Mutating a nanobody against a ChsH2 zinc ribbon protein

The starting design is a nanobody (VHH) of 118 residues, and the prediction cannot place it on the target with any assurance. The target is a ChsH2 rubredoxin-like zinc ribbon domain-containing protein from Patulibacter, possibly just one domain of it. Every structure and effect described here is computed, and none has been confirmed by experiment.

Target sequence: MSTPLRIPICDRCALALWPPRTLCPRCGGGAWREGDGSRGRAEQTTDLTGDGAPRLATVRLDAGPVVIARAPGVAAGDRVTLSLDAGALQADPDPGSHDRG

Starting nanobody: QVQLQESGGGLVQPGGSLRLSCIASGRTDSIIFMGWFRQVPGKERTFVSGILLFYDFTYYVNSVKGRFTISRDRAKNTVYLQMNSLKPEDTAVYYCAALDFYTFGFYWGQGTQVTVSS

Here is the predicted structure of the unmutated complex.
């Protein structure tokens, strides 16, 4: 069972990022709150050859940061939902991402 | 710039083992995935195994699952490929590869020859 991605947001300057850090790289603050990181758009995907090769994607989260996720069935430009699945970041296409016709 | 240096290739009999190493140096802070590809003369370079560095999540092509194990030493910027139960079909030049976050493109090593022959 996967859970929607929650991301740290700096309490001081509101920078959202992934992965978590101890100190905010923008302002140096050390206090963080949780925010929604579960929605975004795939920007780039890998095209590796071979059975079992992963599809990876960069995903620009609506909250701002770009993350790297496993992204089976995802094409560049797709709206995606981000979740943690067994400790790994997973991007799945939103309903209607390829509903073009 | 990122430089990758492979080592550990060689000649081995079927059923034998080899351990490949790849050391990354230079501007490595943007590398998000490292792995191994292999190439037989006259064919395209194909994926073998890789590791998504942030999560330590590992990937293998089906033909090597159960025989090859990828691991890494975070402190040394080094990725290892333990190759057991080697078959003649594993004979190839093995290339280390590193995926850059910003360009989403690969850096490549020079390759190390693995030859499995009786």
């Amino acid at each position: 069972m996967s859970t929607p991605l929650r991301i740290p947001i700096c309490d001081r300057c509101a920078l959202a990022l992934w992965p978590p850090r101890t100190l905010c790289p923008r302002c140096g603050g050390g206090a963080w709150r949780e925010g929604d990181g579960s929605r975004g758009r795939a920007e780039q995907t890998t095209d590796l050859t071979g059975d079992g090769a992963p599809r990876l994607a960069t995903v620009r989260l609506d909250a701002g940061p770009v993350v790297i996720a496993r992204a089976p069935g995802v094409a560049a430009g797709d709206r995606v939902t981000l979740s943690l699945d067994a400790g790994a970041l997973q991007a799945d296409p939103d309903p209607g991402s390829h509903d073009r016709g | 710039q990122v430089q990758l240096q492979e080592s550990g290739g060689g000649l081995v009999q079927p059923g034998g083992s080899l351990r490949l190493s790849c050391i990354a140096s230079g501007r490595t802070d943007s590398i998000i995935f490292m792995g191994w590809f292999r190439q037989v003369p006259g064919k395209e370079r194909t994926f073998v195994s890789g590791i998504l560095l942030f999560y330590d999540f590992t990937y293998y092509v089906n033909s090597v699952k159960g025989r090859f194990t990828i691991s890494r030493d975070r402190a040394k910027n080094t990725v290892y490929l333990q190759m057991n139960s080697l078959k003649p079909e594993d004979t190839a030049v093995y290339y280390c590869a590193a995926l850059d976050f910003y360009t989403f493109g690969f850096y490549w090593g020079q390759g190390t020859q693995v030859t499995v022959s009786s």

Residues are numbered sequentially along each chain, not by an antibody scheme. Mutations are always in the nanobody, whose three binding loops are CDR1, CDR2 and CDR3. Each candidate is made from the best design so far, called the reference, and compared with it.

Candidate 1. What does Phe54Tyr + Phe104Gln do to the starting design? These phenylalanines lie in CDR2 and CDR3, and neither can be assigned a target partner.

Result: Computed binding goes down, and the pair is dropped. The placement remains uncertain, so contacts offer no explanation.

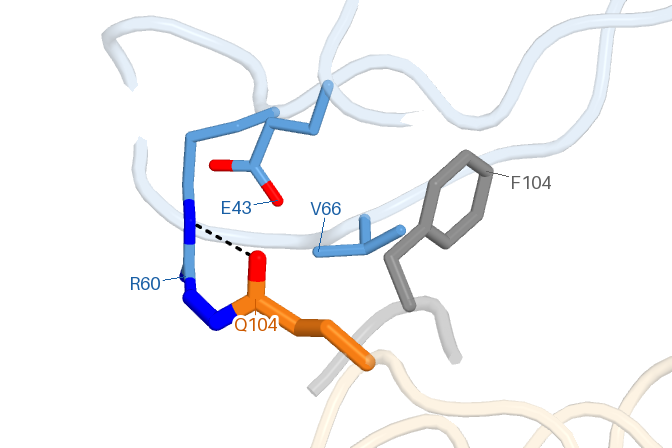
Phe104Gln near target Glu43, Arg60 and Val66, with the old binder laid onto the new pose, the old side chain gray, the new one orange and target residues blue. The close-ups each come from a single predicted structure, whose polar contacts are dashed; the description keeps to bonds found in a majority of the models.

Candidate 2. What happens with Phe101Met? This exchanges a CDR3 ring, whose contacts are unknown, for a flexible hydrophobic chain.

Result: Computed binding stays about level, and the starting design remains the reference. With the nanobody still unsettled on the target, this says little about position 101.

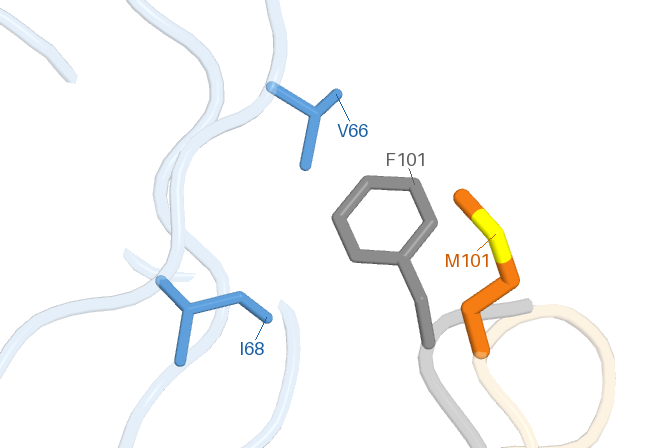
Phe101Met with target Val66 and Ile68.

Candidate 3. How does Phe54Gln + Tyr55Asp fare? Two neighboring CDR2 aromatics, neither with a known target partner, become polar residues.

Result: Computed binding goes up sharply, and this becomes the reference. The nanobody now takes a definite position. Its Gln54 lies against target Trp18 and Ile68 and hydrogen bonds to the Ile68 backbone, while its Asp55 only grazes Trp18. Glutamine can cover a hydrophobic patch with its stem and reach a backbone group with its amide, which may help fix the pose. Removing the ring at 55 could matter too, so the credit belongs to the pair.

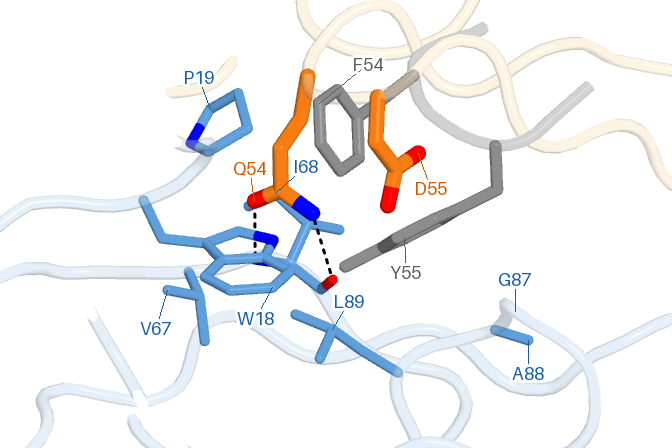
Phe54Gln + Tyr55Asp with target residues including Trp18, Pro19, Val67 and Ile68.

Candidate 4. What follows from Phe101Leu + Phe106Tyr in CDR3? In the reference, Phe101 rests on target Thr58, Val66 and Ile68, and its backbone hydrogen bonds to target Gln44. Phe106 touches target Leu48.

Result: Computed binding goes down, so neither mutation is kept. Leu101 only brushes the target, and Tyr106 meets target Thr49 instead. Nanobody Phe33 and Phe47 also leave Leu48 for other residues of that target loop. Uncovering this leucine may be the cost, though weaker contact at 101 could contribute.

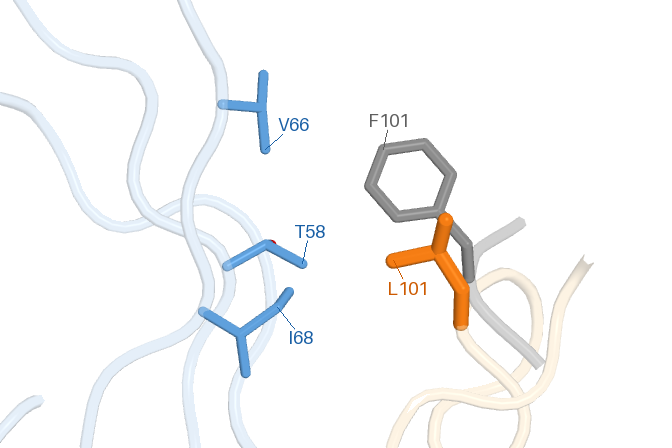
Phe101Leu with target Thr58, Val66 and Ile68.

Candidate 5. What is the effect of Gln54Trp + Phe106Leu? Gln54 touches target Trp18 and Ile68 and bonds to the latter's backbone, while Phe106 lies against target Leu48.

Result: There is a large fall in computed binding, and the reference stands. Trp54 finds no lasting partner, and nanobody Leu52 loses target Ile68. Leu106 still reaches target Leu48, but nanobody Phe33 and Phe47 slip off it as Phe37 moves in. A bulky ring may fit poorly where glutamine sat, although the two mutations cannot be separated.

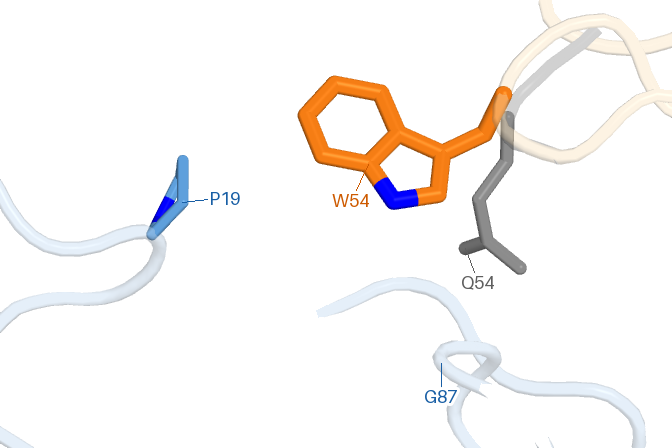
Gln54Trp near target Pro19 and Gly87, with the old binder laid onto the new pose.

Candidate 6. What does Tyr102Pro do? This CDR3 tyrosine meets the target through a backbone hydrogen bond to Gln44.

Result: Computed binding hardly moves, and the reference is unchanged. Pro102 keeps the bond, presumably through its carbonyl, since proline has no backbone NH. Nanobody Phe104 loses target Leu56 at no evident cost. The tyrosine ring seems dispensable when the backbone stays in place.

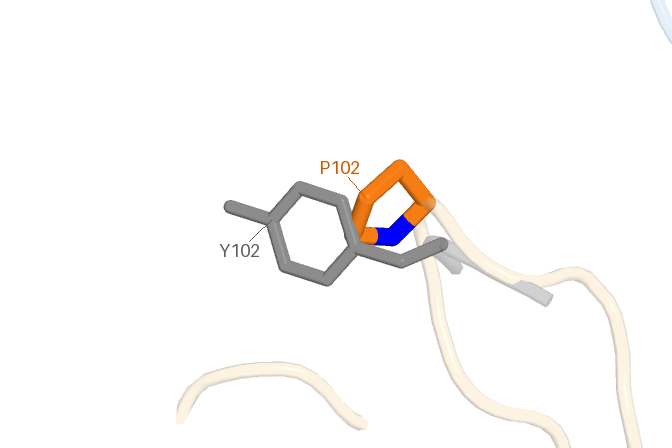
Tyr102Pro, with no target residue close enough to be drawn.

Candidate 7. How does CDR3 respond to Phe101Pro + Thr103Val? Phe101 covers target Thr58, Val66 and Ile68 and makes a backbone bond to target Gln44, which Thr103 touches lightly.

Result: Computed binding goes down steeply, and both are discarded. Pro101 keeps the backbone bond but gives up the hydrophobic contacts, and Val103 stays marginal. Nanobody Phe104 also loses target Thr45, Thr46 and Leu56, suggesting that the pair reshapes the loop and unseats this nearby ring.

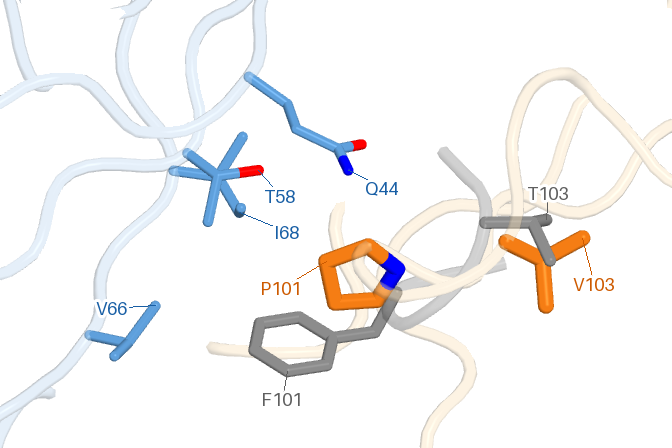
Phe101Pro + Thr103Val with target Gln44, Thr58, Val66 and Ile68.

Candidate 8. What comes of Tyr59Trp + Tyr102His? Tyr59 in CDR2 leans on target Pro54, and Tyr102 has its backbone bond to target Gln44.

Result: Computed binding goes down a long way, leaving the reference in place. Trp59 extends to target Leu56 and Arg70 as well as Pro54, but His102 loses the Gln44 bond and nanobody Val61 leaves target Ala53. Either the lost bond or crowding by tryptophan could be responsible. Wider contact at one position need not improve the whole interface.

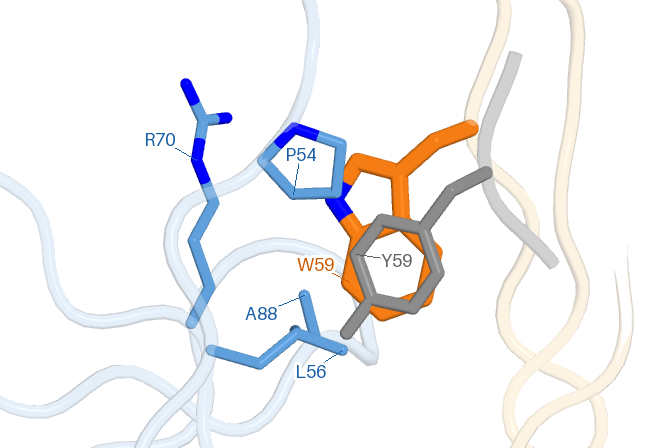
Tyr59Trp with target Pro54, Leu56, Arg70 and Ala88.

Candidate 9. What happens with Phe104His? This CDR3 ring lies across two target strand segments, touching Gln44, Thr45 and Thr46 on one and Leu56, Ala57 and Thr58 on the other.

Result: Computed binding is essentially unchanged, and Phe104 stays. His104 rests on target Gln44 and Thr45 and hydrogen bonds to Thr46 and Thr58, while nanobody Phe106 gains target Thr46. A flat, polar ring appears to suit this threonine-rich surface, with hydrogen bonds making up for lost hydrophobic contact.

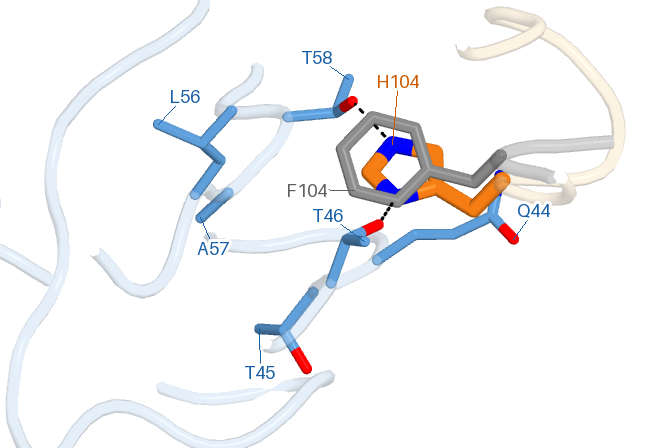
Phe104His with target Gln44 to Thr46 and Leu56 to Thr58.

Candidate 10. What does Leu99Gly change? Leu99, early in CDR3, makes only faint contact with target Thr46 and Leu56.

Result: Computed binding goes down heavily, so leucine is retained. Gly99 makes no persistent contact, and nanobody Phe101 loses target Thr58. These small losses hardly explain so large a fall. Leucine may brace CDR3, whereas glycine leaves a gap and loosens the backbone.

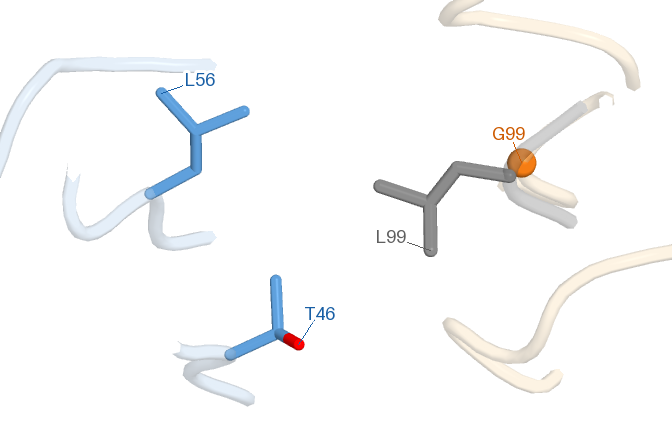
Leu99Gly with target Thr46 and Leu56.

Candidate 11. How does Phe33Val compare? Phe33 in CDR1 sits against target Leu48 and Leu56.

Result: Computed binding holds about steady, and the mutation is not adopted. Val33 just skims target Leu56, which nanobody Phe104 leaves and Tyr59 picks up. Neighboring side chains seem able to share this hydrophobic patch, making a ring at 33 optional.

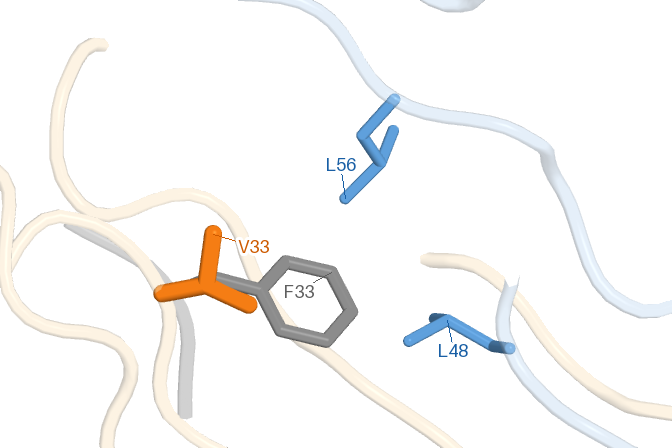
Phe33Val with target Leu48 and Leu56.

Candidate 12. What is the effect of Phe104Asp? A short, negatively charged side chain replaces the ring spanning target Gln44 to Thr46 and Leu56 to Thr58.

Result: A large drop in computed binding keeps the reference as it is. Asp104 has no stable hold on the target, although nanobody Tyr59 gains target Leu56. Aspartate is probably too short to span the strands, and its charge is costly to bury with no positive partner in this patch.

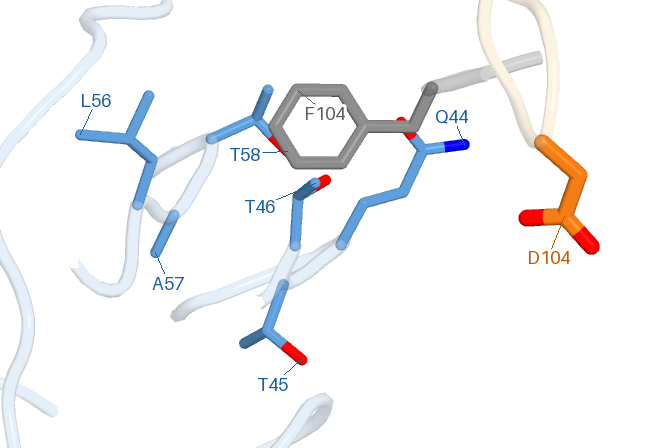
Phe104Asp with target Gln44 to Thr46 and Leu56 to Thr58.

Candidate 13. What follows from Tyr59Leu + Phe104Ser? Tyr59 touches target Pro54, and Phe104 bridges the target strands around Thr45 and Ala57.

Result: Computed binding goes down sharply, and the pair is set aside. Leu59 keeps target Pro54, but Ser104 is left without a regular partner. Nanobody Phe33, Phe47 and Phe106 lose target Leu56, Pro54 and Leu48, respectively. Emptying the site at 104 is a plausible cause, though Leu59 may share responsibility.

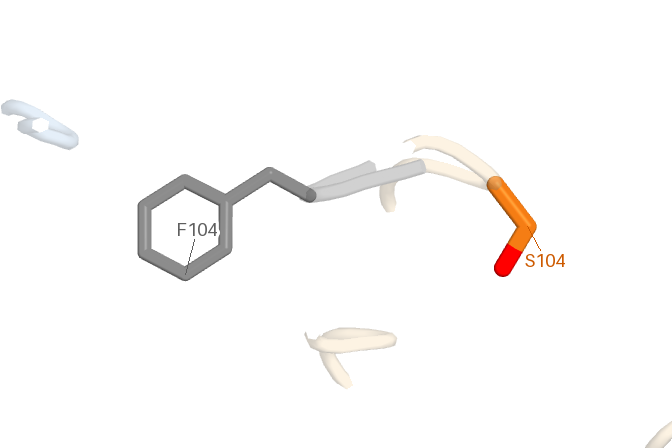
Phe104Ser with the old binder laid onto the new pose and no target residue close enough to be drawn.

Candidate 14. What does Phe57Val do? This CDR2 phenylalanine lies against target Gly87 and Ala88.

Result: Computed binding goes up, and the new reference carries Val57 along with Gln54 and Asp55. Valine keeps target Ala88 and releases Gly87, while nanobody Tyr59 gains target Leu56. That gain also appears in candidates 11 and 12, so it is unlikely to be the whole explanation. A compact side chain may let CDR2 settle more easily against these small target residues.

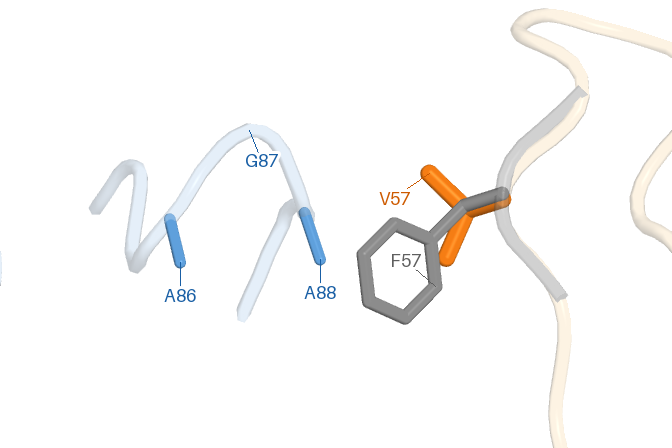
Phe57Val with target Ala86, Gly87 and Ala88.

Candidate 15. How does Tyr59Asn fare? In the present reference, Tyr59 contacts target Pro54, Leu56 and Arg70.

Result: Computed binding is about the same, so Tyr59 remains. Asn59 keeps target Pro54 and hydrogen bonds to target Arg70, as does the backbone of nanobody Thr58. Nanobody Gln54 loses target Trp18, and Phe101 loses target Ile68. The new polar bonds appear to balance the lost packing.

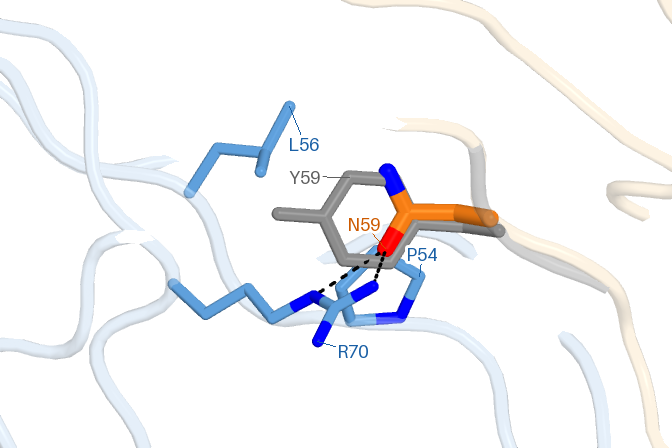
Tyr59Asn with target Pro54, Leu56 and Arg70.

Candidate 16. What happens with Phe101Leu + Gly105Asp in CDR3? Phe101 lies on target Thr58, Val66 and Ile68 with its backbone bonded to target Gln44, while Gly105 has no consistent target contact.

Result: Computed binding shows no real change, and the reference is kept. Leu101 retains only the backbone bond, and Asp105 stays clear of the target. The ring at 101 thus seems replaceable here, unless Asp105 compensates in some unseen way. This casts suspicion on Phe106Tyr in candidate 4, although that had a different reference.

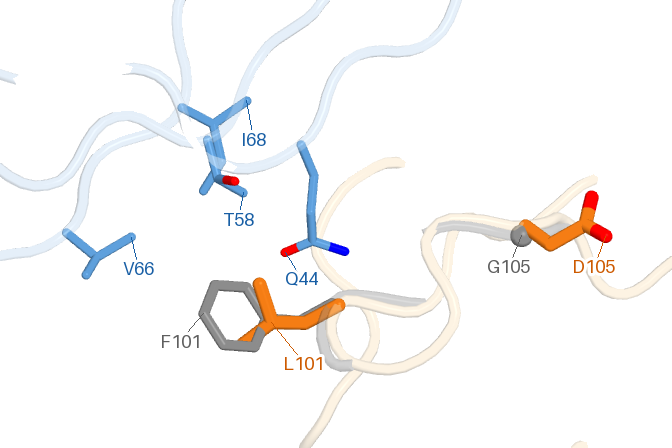
Phe101Leu + Gly105Asp with target Gln44, Thr58, Val66 and Ile68.

Candidate 17. What comes of Phe104Leu? A branched hydrophobic side chain replaces the ring covering target Gln44 to Thr46 and Leu56 to Thr58.

Result: Computed binding goes down by a wide margin, and phenylalanine stays. Leu104 touches target Gln44 to Thr46 but misses the other strand. Hydrophobicity alone seems insufficient, since leucine has neither the flat face of phenylalanine nor the hydrogen bonds of histidine.

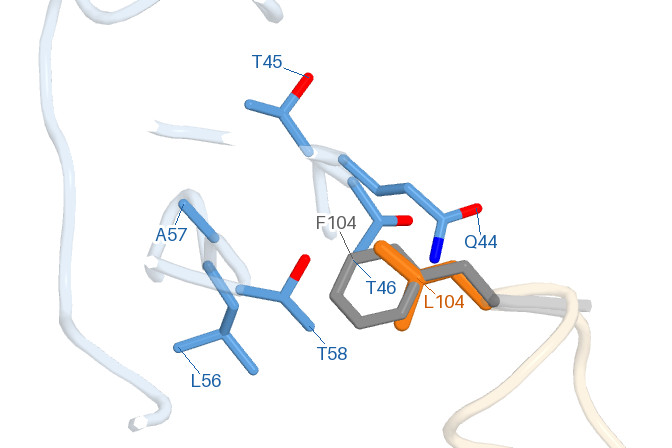
Phe104Leu with target Gln44 to Thr46 and Leu56 to Thr58.

Candidate 18. What does Phe104Gln do as a single mutation? The same ring, lying across both target strands, is exchanged for a flexible amide.

Result: Computed binding goes down, though less than with leucine, and the reference holds. Gln104 hydrogen bonds to target Gln44 and Thr46 but does not bridge to Thr58 as histidine does. Nanobody Leu99 gains target Thr46, while Phe101 loses target Ile68 and its Gln44 bond, and nanobody Gln54 loses target Trp18. Hydrogen bonds to one strand probably repay only part of the ring's loss.

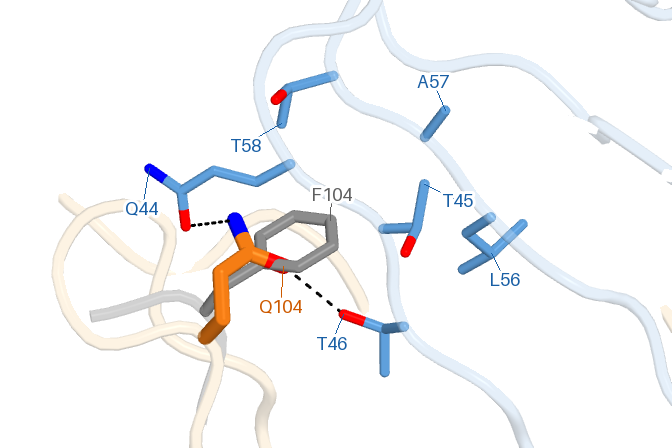
Phe104Gln with target Gln44 to Thr46 and Leu56 to Thr58.

Candidate 19. What is the effect of Leu52Ala + Phe101Trp? Leu52 in CDR2 and Phe101 both touch target Ile68, and Phe101 also meets target Thr58, Val66 and, through its backbone, Gln44.

Result: Computed binding goes down, and neither is carried forward. Ala52 scarcely reaches target Ile68, and Trp101 keeps only the backbone bond. Nanobody Gln54 trades its packing on target Trp18 and Ile68 for contact with Val67 and bonds to the Trp18 and Val66 backbones, while Phe104 loses target Leu56. Stripping the cover from Ile68 is a likely cost, to which both mutations may contribute.

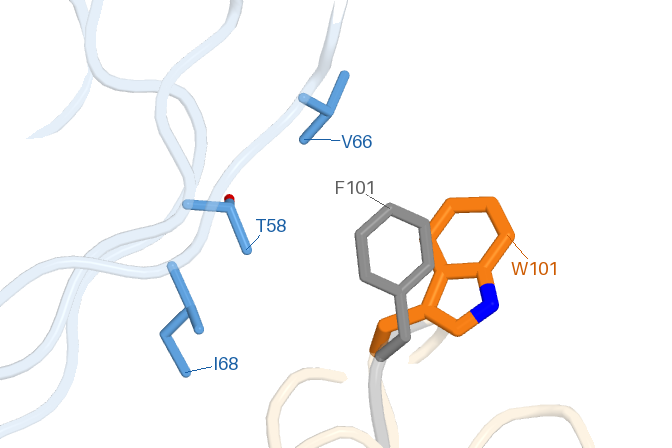
Phe101Trp with target Thr58, Val66 and Ile68.

The best design overall is candidate 14, carrying Phe54Gln + Tyr55Asp + Phe57Val. Its computed binding is far above that of the start, and its interface is predicted with confidence.

Final nanobody: QVQLQESGGGLVQPGGSLRLSCIASGRTDSIIFMGWFRQVPGKERTFVSGILLQDDVTYYVNSVKGRFTISRDRAKNTVYLQMNSLKPEDTAVYYCAALDFYTFGFYWGQGTQVTVSS

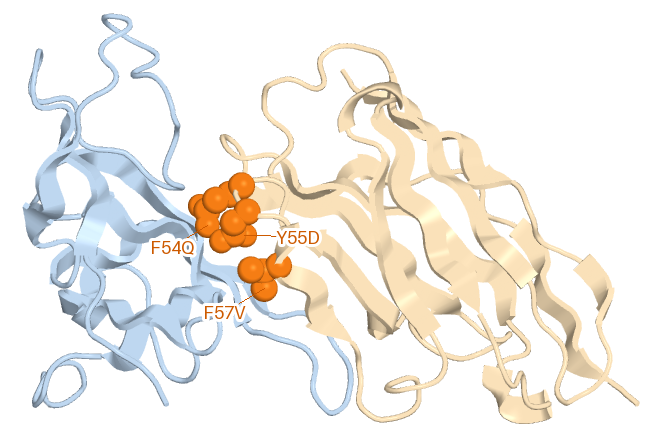
The whole final complex, with the target pale blue, the nanobody pale orange and the side chains that differ from the start as orange spheres.

On the target strands at Gln44 to Thr46 and Leu56 to Thr58, the predictions favor a flat ring at nanobody position 104, either phenylalanine or histidine. They also favor Leu99, probably as a support for CDR3. Positions 101 and 102 bond to target Gln44 through their backbones, and their rings can be replaced in some settings.

Around target Trp18 and Ile68, the predictions favor Gln54 paired with Asp55, with nanobody Ile32, Leu52 and Phe101 also covering Ile68. Beside target Ala88, compact valine at 57 is preferred to phenylalanine. Position 59 accepts tyrosine for packing or asparagine for bonding to target Arg70.

The target loop from Leu48 to Pro54 is held in the model by nanobody Phe33, which can shrink to valine, by Phe106, and by framework residues Thr46, Phe47, Val61 and Asn62. Of these, Phe47 and Asn62 pair their backbones with target Thr49 and Asp51, respectively, though no candidate mutates the framework.

The predictions argue most directly against aspartate, leucine or glutamine at 104 and glycine at 99. On the weaker evidence of paired mutations, they also discourage serine at 104, aromatics at 54, proline at 101, and changes that uncover target Leu48 or Ile68.